# Mutations in a nanobody against a DNA methyltransferase repair protein

The target was bacterial methylated-DNA--[protein]-cysteine S-methyltransferase.

Target sequence: MASPFYAQVYALVRQIPPGKVMTYGQIAWLLDKPQGARAVGWALHQLTPEMDVPWQRVINAQGKCSTFLQLSSDYTQQERLEREGVLFDEKGVTDLQQYQWHPPNALIDAILNNV

Starting nanobody: QVQLQESGGGLVQPGGSLRLSCAASGFTFSDNRMYWVRQAPEKGLEWVSTILPEGSKAYYKDSVKGRFTVSRDNAKNTLYLQMNSLKPEDAAQYYCAKYADPDEYDDDDELEIVYRGQGTQVTVSS

The predicted pose of the binder on its target:
């Protein structure tokens, strides 16, 4: 059984619109774990394809995709985001000012109270 | 100290088979997801397969489904990849891999740390 925090991470990530992203630290902070960016990353590493969580929409604070191991996909994280309309420069960096999603407070409250 | 050692690579003809092995030590193998990845010249690392800790489920890159089978023997701390119907595009250096455990990361570090071995070369001729 996933921890309440993992369930909250998944619920929030499912709400990220296509073509938008959030950062690990942003998610951690919004879910009352302000020093827990690492814990968000671990929650995402526990995903399986059947859970259908758009993990590709979570990137680091430098605007870069996570490294290396892609779950059950022929496409890299960056390629998946590019297909959604997120642009990356030649160094693999996206403009967070343009693409970072900031969820409404009511959504966060609902997740914290009901998930 | 995490150690992973791949073996079983070699030269085969198209349509041939190889079985790769990965000997693991320095961590609790049965608690860890294990991965097969590969790297062809001038390409980045490419995910091939994932197997869950108890061997209950495995996942494959679409282009290898039905041809490759990942398995694990938790009593022997060994990961396997059976590769059948090999194609020229499967030629690569193959690595087994795992993510570092959570307590090995710096606090608030968003970077992922991945362990892999030296790799084993798979060559598919003509």
């Amino acid at each position: 059984m996933a921890s309440p925090f993992y369930a909250q991470v998944y619920a929030l990530v499912r709400q990220i619109p296509p073509g938008k992203v959030m950062t690990y630290g942003q998610i951690a902070w919004l879910l009352d774990k302000p020093q827990g960016a690492r814990a968000v990353g671990w929650a995402l590493h526990q995903l399986t394809p059947e859970m259908d969580v758009p993990w590709q929409r979570v990137i680091n604070a430098q605007g870069k995709c996570s490294t290396f191991l892609q779950l059950s996909s022929d496409y890299t994280q960056q390629e998946r985001l590019e297909r959604e309309g997120v642009l990356f420069d030649e160094k693999g960096v996206t403009d967070l000012q343009q693409y970072q999603w900031h969820p409404p407070n009511a959504l966060i409250d609902a997740i914290l109270n009901n998930v | 100290q995490v150690q992973l050692q791949e073996s079983g690579g070699g030269l085969v003809q198209p349509g041939g088979s190889l079985r790769l092995s990965c000997a693991a030590s320095g961590f609790t193998f049965s608690d860890n997801r294990m991965y097969w990845v590969r790297q062809a010249p001038e390409k980045g690392l490419e995910w091939v397969s994932t197997i869950l800790p108890e061997g209950s489920k495995a996942y494959y890159k679409d282009s290898v489904k039905g041809r490759f089978t990942v398995s694990r023997d938790n009593a022997k701390n060994t990961l396997y990849l059976q590769m059948n119907s090999l194609k020229p595009e499967d030629a690569a250096q193959y690595y087994c891999a795992k993510y570092a455990d959570p307590d090995e990361y710096d606090d608030d570090d968003e970077l992922e740390i991945v362990y892999r071995g030296q790799g084993t070369q798979v060559t598919v001729s003509s």

Nothing here was measured; every structure and outcome is a computed prediction.

1. This trial examined Tyr59Lys/Glu112His, and predicted binding fell far below that of the starting design, the current lead. In the lead, binder Tyr59 in CDR2 lay against target Thr48, Pro49 and Glu50, hydrogen-bonding to the last, while binder Glu112 in CDR3 touched target His45 and bonded to Thr67. The variant could not be placed reliably, so its contacts were unknown and neither mutation could be blamed alone.

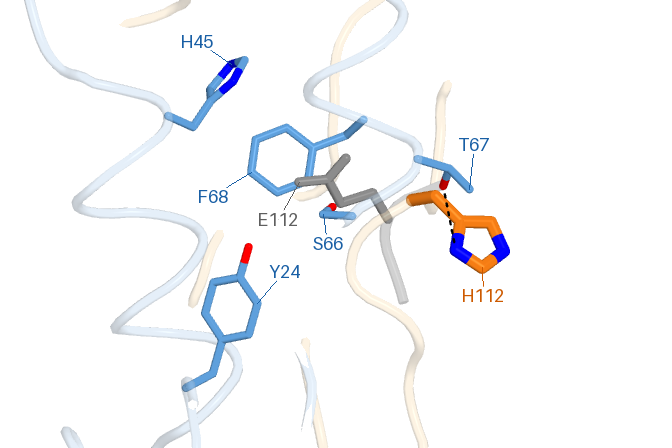
Glu112His, with the old side chain gray, the new one orange, and target Tyr24, His45, Ser66, Thr67 and Phe68 blue. In every panel, a dashed line is a polar contact in that particular model; a bond that most other predictions lack is treated as absent in the text.

2. The Arg33Thr/Glu112Thr change seemed to hurt predicted binding badly. Binder Arg33 in CDR1 had hydrogen-bonded to the target backbone at His45, Gln46 and Leu47. Threonine is probably too short to reproduce those bonds, but Glu112 changed too, and no dependable model of the complex emerged.

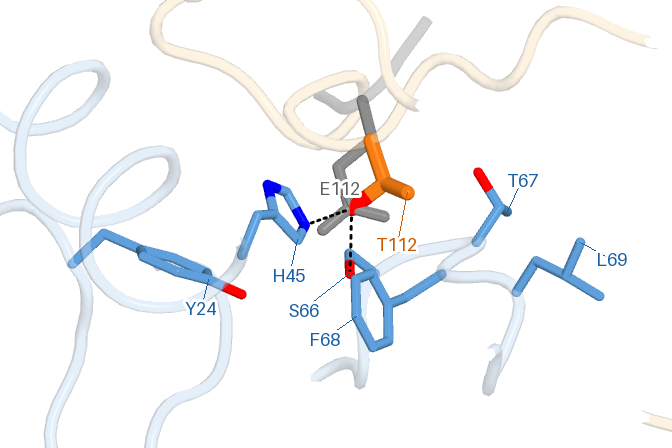
Glu112Thr beside target Tyr24, His45 and Ser66 to Leu69.

3. In a word, the prediction for Asp101Asn/Pro102Thr was neutral, and the current lead stayed. Binder residue 101 only grazed target Trp42 as either aspartate or asparagine. The proline had rested against that tryptophan, whereas threonine made no lasting contact, suggesting that this CDR3 contact contributed little.

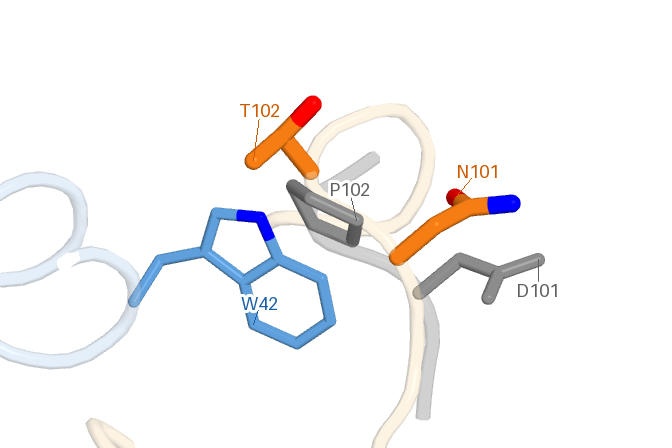
Asp101Asn/Pro102Thr beside target Trp42.

4. With Tyr35Gly/Tyr105Arg, modelled binding was greatly diminished. Binder Tyr35 had only brushed target Leu69, while binder Tyr105 lay against target Arg38 and bonded to it through its own backbone. A new arginine might repel Arg38, and glycine might loosen the nanobody's fold, but the variant's placement was too uncertain to check either idea.

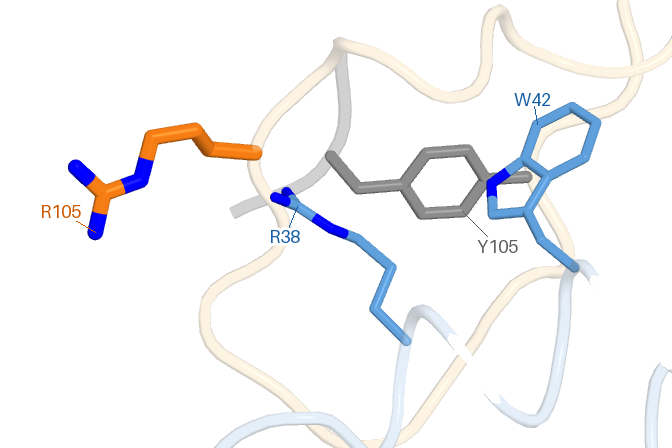
Tyr105Arg, overlaid on the earlier design's pose, with target Arg38 and Trp42.

5. The Tyr59Met/Tyr99Trp pair seemed to hurt in the prediction. Binder Tyr99 in CDR3 had leaned on target His45 and hydrogen-bonded to the Leu69 backbone. Both mutations removed a hydroxyl group, and tryptophan added bulk, but without a trustworthy complex the cause remained open.

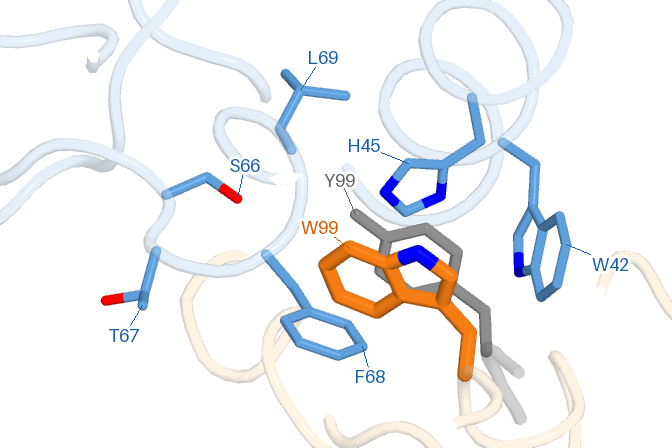
Tyr99Trp among target Trp42, His45 and Ser66 to Leu69.

6. The computed verdict on Tyr59Leu/Tyr105Trp was much worse. Leucine could not supply the side-chain hydrogen bond from binder Tyr59 to target Glu50, and tryptophan enlarged the ring that had sat against target Arg38. Either might have mattered; the model found no convincing arrangement for this variant.

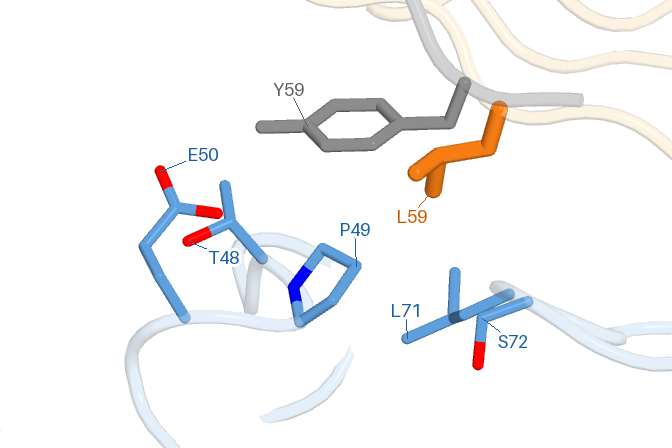
Tyr59Leu near target Thr48, Pro49, Glu50, Leu71 and Ser72.

7. Next came Ala97Tyr/Glu112Asp, which left predicted binding essentially unaffected and was not kept. Binder Tyr97 reached target Phe68, where alanine had made no stable contact. Binder Asp112 traded target His45 and Thr67 for contact with Ser66 and Phe68, and bonded to the Phe68 and Leu69 backbone. A shorter acid apparently could still grip this loop, although the tyrosine may have offset a loss.

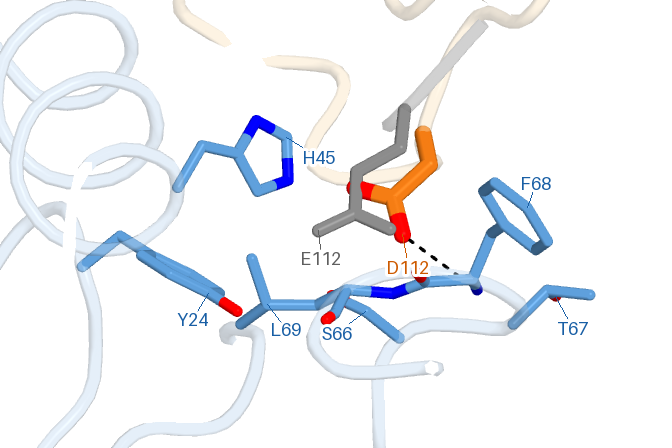
Glu112Asp beside target Tyr24, His45 and Ser66 to Leu69.

8. The Arg33Leu/Glu110Ile change appeared to do severe harm to modelled binding. Binder Glu110 had scarcely met target Gln62, whereas binder Arg33 had made hydrogen bonds that a leucine side chain cannot form. That made position 33 the likelier cause, though the mutations were not separated and the complex was unreliable.

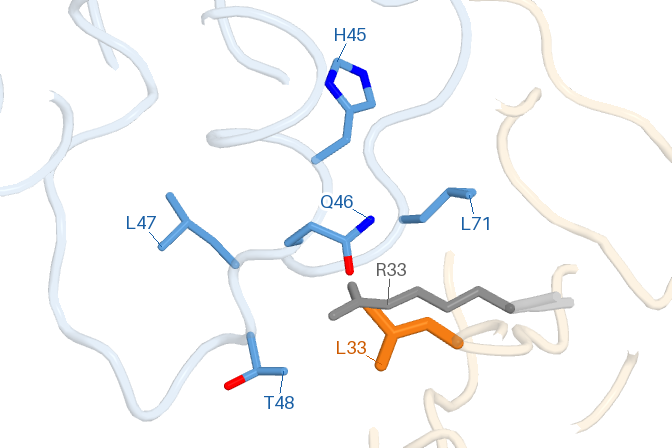
Arg33Leu near target His45 to Thr48 and Leu71.

9. Summed up briefly, Tyr59Asn/Tyr99Met was predicted to be far worse. It removed the binder rings that had rested on target Pro49 and His45, and no credible binding geometry remained. Every replacement of Tyr59 had now accompanied a decline, hinting that the tyrosine mattered, but always alongside another mutation.

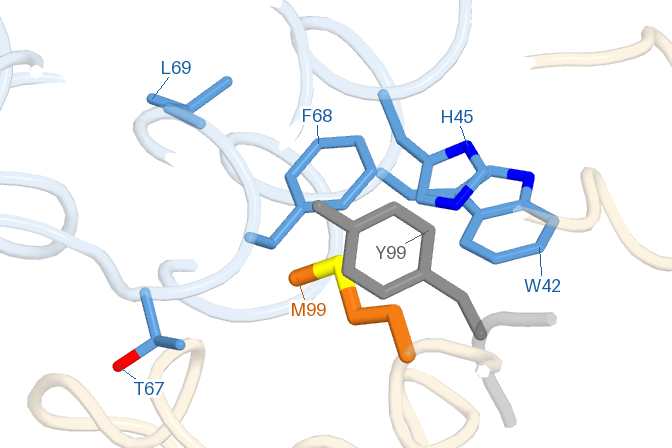
Tyr99Met among target Trp42, His45 and Thr67 to Leu69.

10. This trial examined Glu110Met/Leu111Thr; predicted binding was enhanced, and the variant became the current lead. Where glutamate had skimmed target Gln62, binder Met110 settled against target Tyr24, Ala37 and Arg38, and its backbone bonded to Ser66. Binder Thr111 lightly touched target Asn60, where leucine had made no steady contact, and binder Asp107 gained contact with target Arg38. A flexible, nonpolar side chain plausibly suited this patch better than an acid, though the credit belonged to the pair.

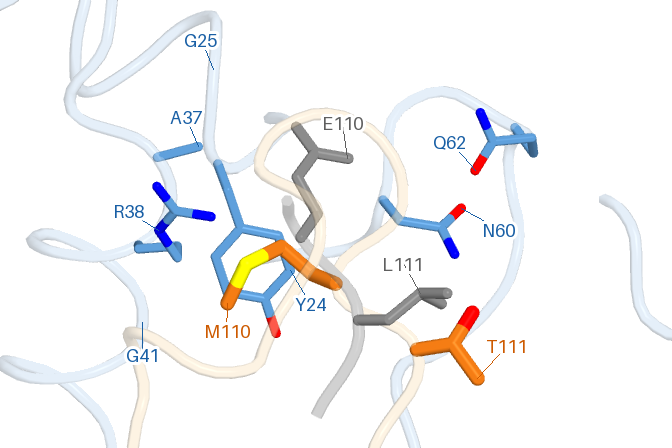
Glu110Met/Leu111Thr with target Tyr24, Ala37, Arg38, Asn60 and Gln62.

11. The Tyr99Ile/Met110Tyr change seemed to help predicted binding, and joined Thr111 in the current lead. Binder residue 99 kept target His45 but exchanged Phe68, its other neighbour in the previous lead, for Leu69. Binder Tyr110 lay against target Tyr24 and Gly41, giving up Ala37 and Arg38 while retaining the backbone bond to Ser66. Nearby, binder Asp109 gained target Asn60 and a bond to the Ala61 backbone, and binder Thr111 met target Ser66. Glycine leaves room on a helix for a flat ring, and together the mutations may have seated CDR3 more snugly.

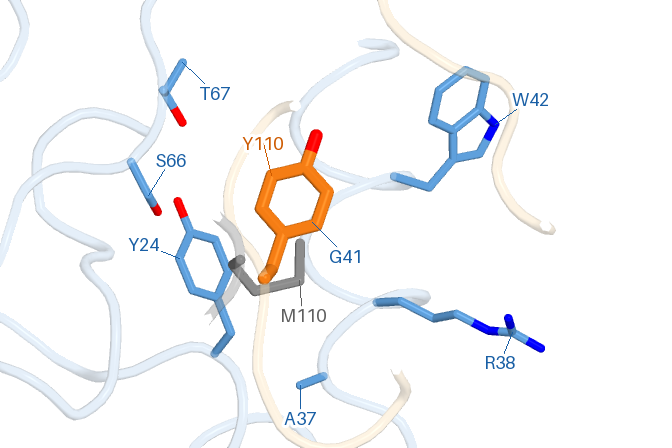
Met110Tyr with target Tyr24, Ala37, Arg38, Gly41 and Ser66.

12. In short, the prediction for Thr50Ile/Tyr110Leu was far worse. Binder Thr50 had touched target Leu71, but isoleucine did not. Binder Leu110 contacted target Tyr24 and Arg38, losing Gly41 and the Ser66 bond. Binder Tyr35 also left target Leu69, and binder Asp62 lost its bond to target Asp74. Despite some new contacts, such scattered losses suggested a shift across the interface.

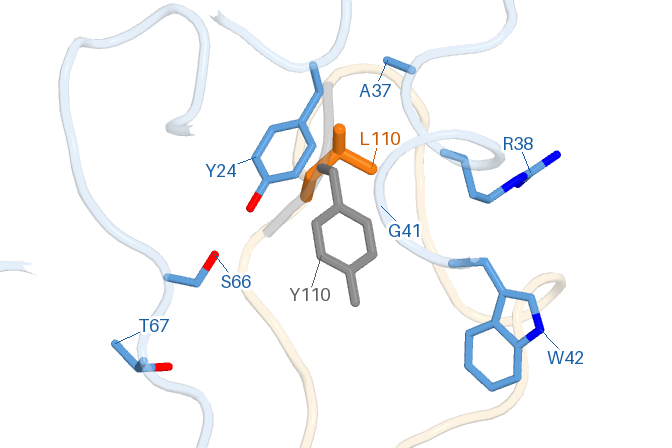
Tyr110Leu with target Tyr24, Arg38, Gly41 and Ser66.

13. With Ala100Gly/Glu112Pro, expected binding was diminished. Binder residue 100 remained marginal against target Trp42. In the current lead, binder Glu112 paired backbone to backbone with target Ser66, lay along Thr67 and Phe68, and bonded to the Phe68 and Leu69 backbone. Proline, which has neither a backbone NH nor a carboxylate, merely grazed Ser66. Binder Tyr110 and Thr111 lost their hold on that serine too, probably adding to the cost.

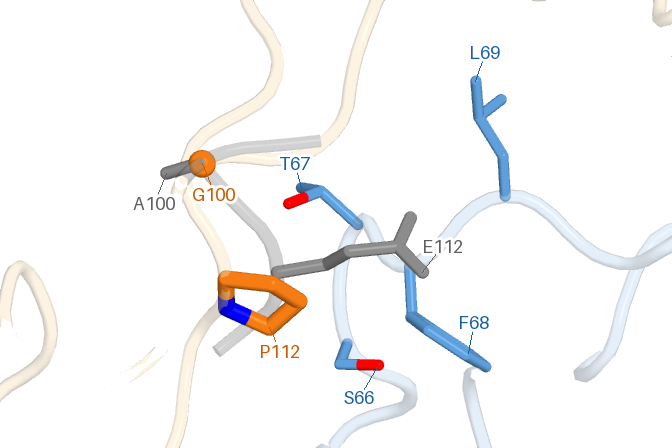
Ala100Gly/Glu112Pro with target Ser66 to Leu69.

14. The Leu52Val/Ile99Phe pair seemed to hurt computed binding greatly. Binder residue 52 lost a faint contact with target Thr48, while binder Phe99 kept target His45 and Leu69. Further along CDR3, Tyr110 gained target Ala37 and Arg38, but binder residues 110 to 112 lost their links to target Ser66. The ring may have displaced the loop, which would fit the earlier gain when Tyr99 gave way to isoleucine.

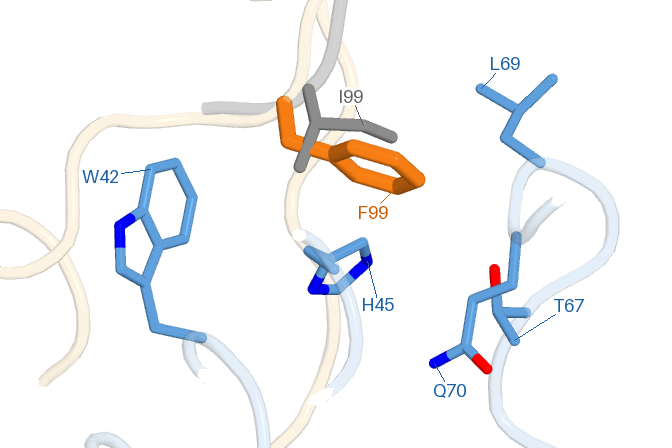
Ile99Phe among target Trp42, His45, Thr67, Leu69 and Gln70.

15. The modelled verdict on Asp103Gly/Glu112Gly was much worse. Binder residue 103 hardly reached target Arg38 before or after. Binder Gly112 kept only a glancing contact with target Ser66, the neighbouring links to that serine disappeared, and binder Ile99 left target Leu69. Besides removing the glutamate's hydrogen bonds, the glycines may have made CDR3 too flexible.

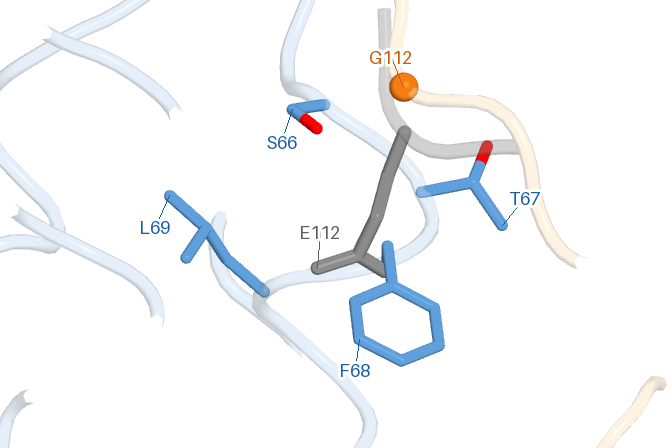
Glu112Gly beside target Ser66 to Leu69.

16. This trial examined Tyr35Arg/Ala100Tyr, which reduced predicted binding. Binder residue 35 exchanged contact with target Leu69 for a hydrogen bond to His45, and binder Tyr100, despite its size, still only brushed target Trp42. Contacts appeared elsewhere, but binder Ile99 and Tyr105 no longer rested on target Leu69 and Arg38, respectively, and binder Tyr110 lost its bond to target Ser66. The new polar bond apparently did not repay those losses.

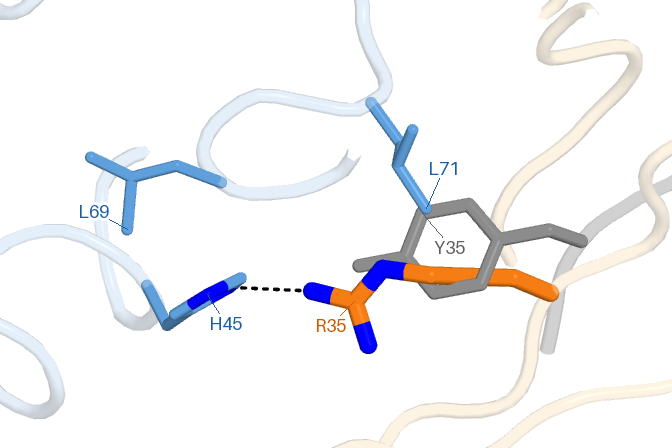
Tyr35Arg near target His45, Leu69 and Leu71.

17. The Tyr105Trp/Glu112His change seemed to weaken modelled binding. Binder Trp105 kept the backbone bond to target Arg38 but moved its ring onto Gly41 and Trp42. Binder His112 retained only a bond to the target Phe68 backbone. Binder Asp109 lost target Asn60 and Ala61, and the bond from binder Tyr110 to target Ser66 broke. The looser grip on these loops probably outweighed anything the larger ring added.

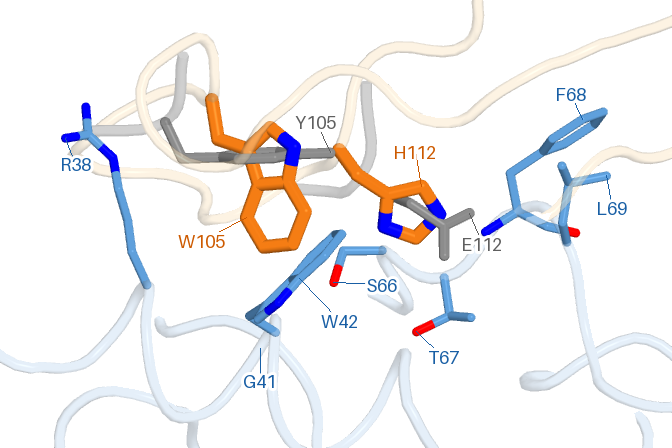
Tyr105Trp/Glu112His with target Arg38, Gly41, Trp42 and Ser66 to Leu69.

18. In a word, the prediction for Ile99Val/Glu112Pro was worse. Binder Val99 preserved the contacts with target His45 and Leu69. Binder Pro112 again just skimmed target Ser66, and binder Thr111 lost its contact there. The proline was thus the more plausible cause, though valine was never tested alone.

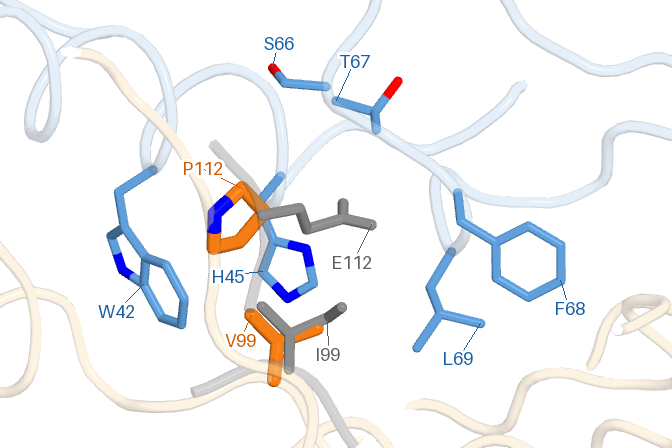
Ile99Val/Glu112Pro with target Trp42, His45 and Ser66 to Leu69.

The best design overall was that of trial 11, carrying Tyr99Ile/Glu110Tyr/Leu111Thr relative to the start. It was predicted to bind far better than the starting nanobody, with moderate confidence in the modelled interface.

Final nanobody: QVQLQESGGGLVQPGGSLRLSCAASGFTFSDNRMYWVRQAPEKGLEWVSTILPEGSKAYYKDSVKGRFTVSRDNAKNTLYLQMNSLKPEDAAQYYCAKIADPDEYDDDDYTEIVYRGQGTQVTVSS

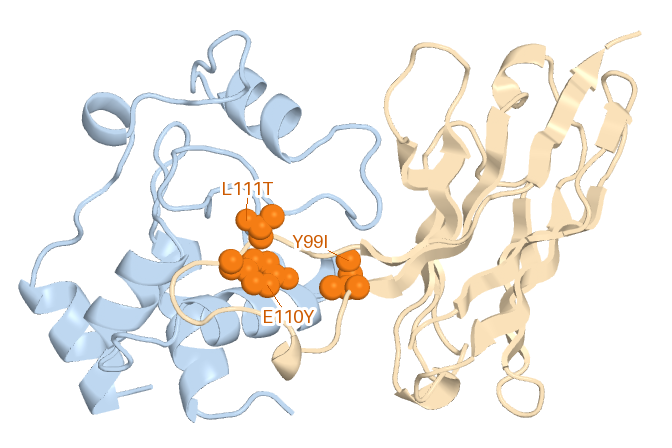
The final complex, with the target pale blue, the binder pale orange and the side chains of Tyr99Ile/Glu110Tyr/Leu111Thr as orange spheres.

Because mutations came in pairs, this target's preferences at single positions remain inferences. The predictions favored a CDR3 lying closely along the target loop from Ser66 to Leu69. That meant an acid at binder position 112 to accept backbone hydrogen bonds, a compact hydrophobic residue such as isoleucine at 99 against target His45 and Leu69, and tyrosine at binder 110 over target Tyr24 and Gly41, with threonine beside it. Binder Tyr105 and Asp107 held target Arg38, the latter through a salt bridge.

Outside CDR3, the predictions favored keeping binder Arg33, a long hydrogen-bond donor, against the target backbone from His45 to Leu47, and binder Tyr35 and Tyr59 against target Leu69 and Glu50, respectively. Binder Trp47 covered target Gln70 to Ser73, and binder Lys57 and Lys61 formed salt bridges with target Glu50 and Asp74, although these positions were never varied.

The predictions disfavored variants with proline, glycine, histidine or threonine at binder 112, phenylalanine or tryptophan at 99, leucine at 110, or replacements at 33, 35, 59 and 105. Once CDR3 had formed its links to target Ser66, no variant that disturbed them made up the loss with contacts elsewhere.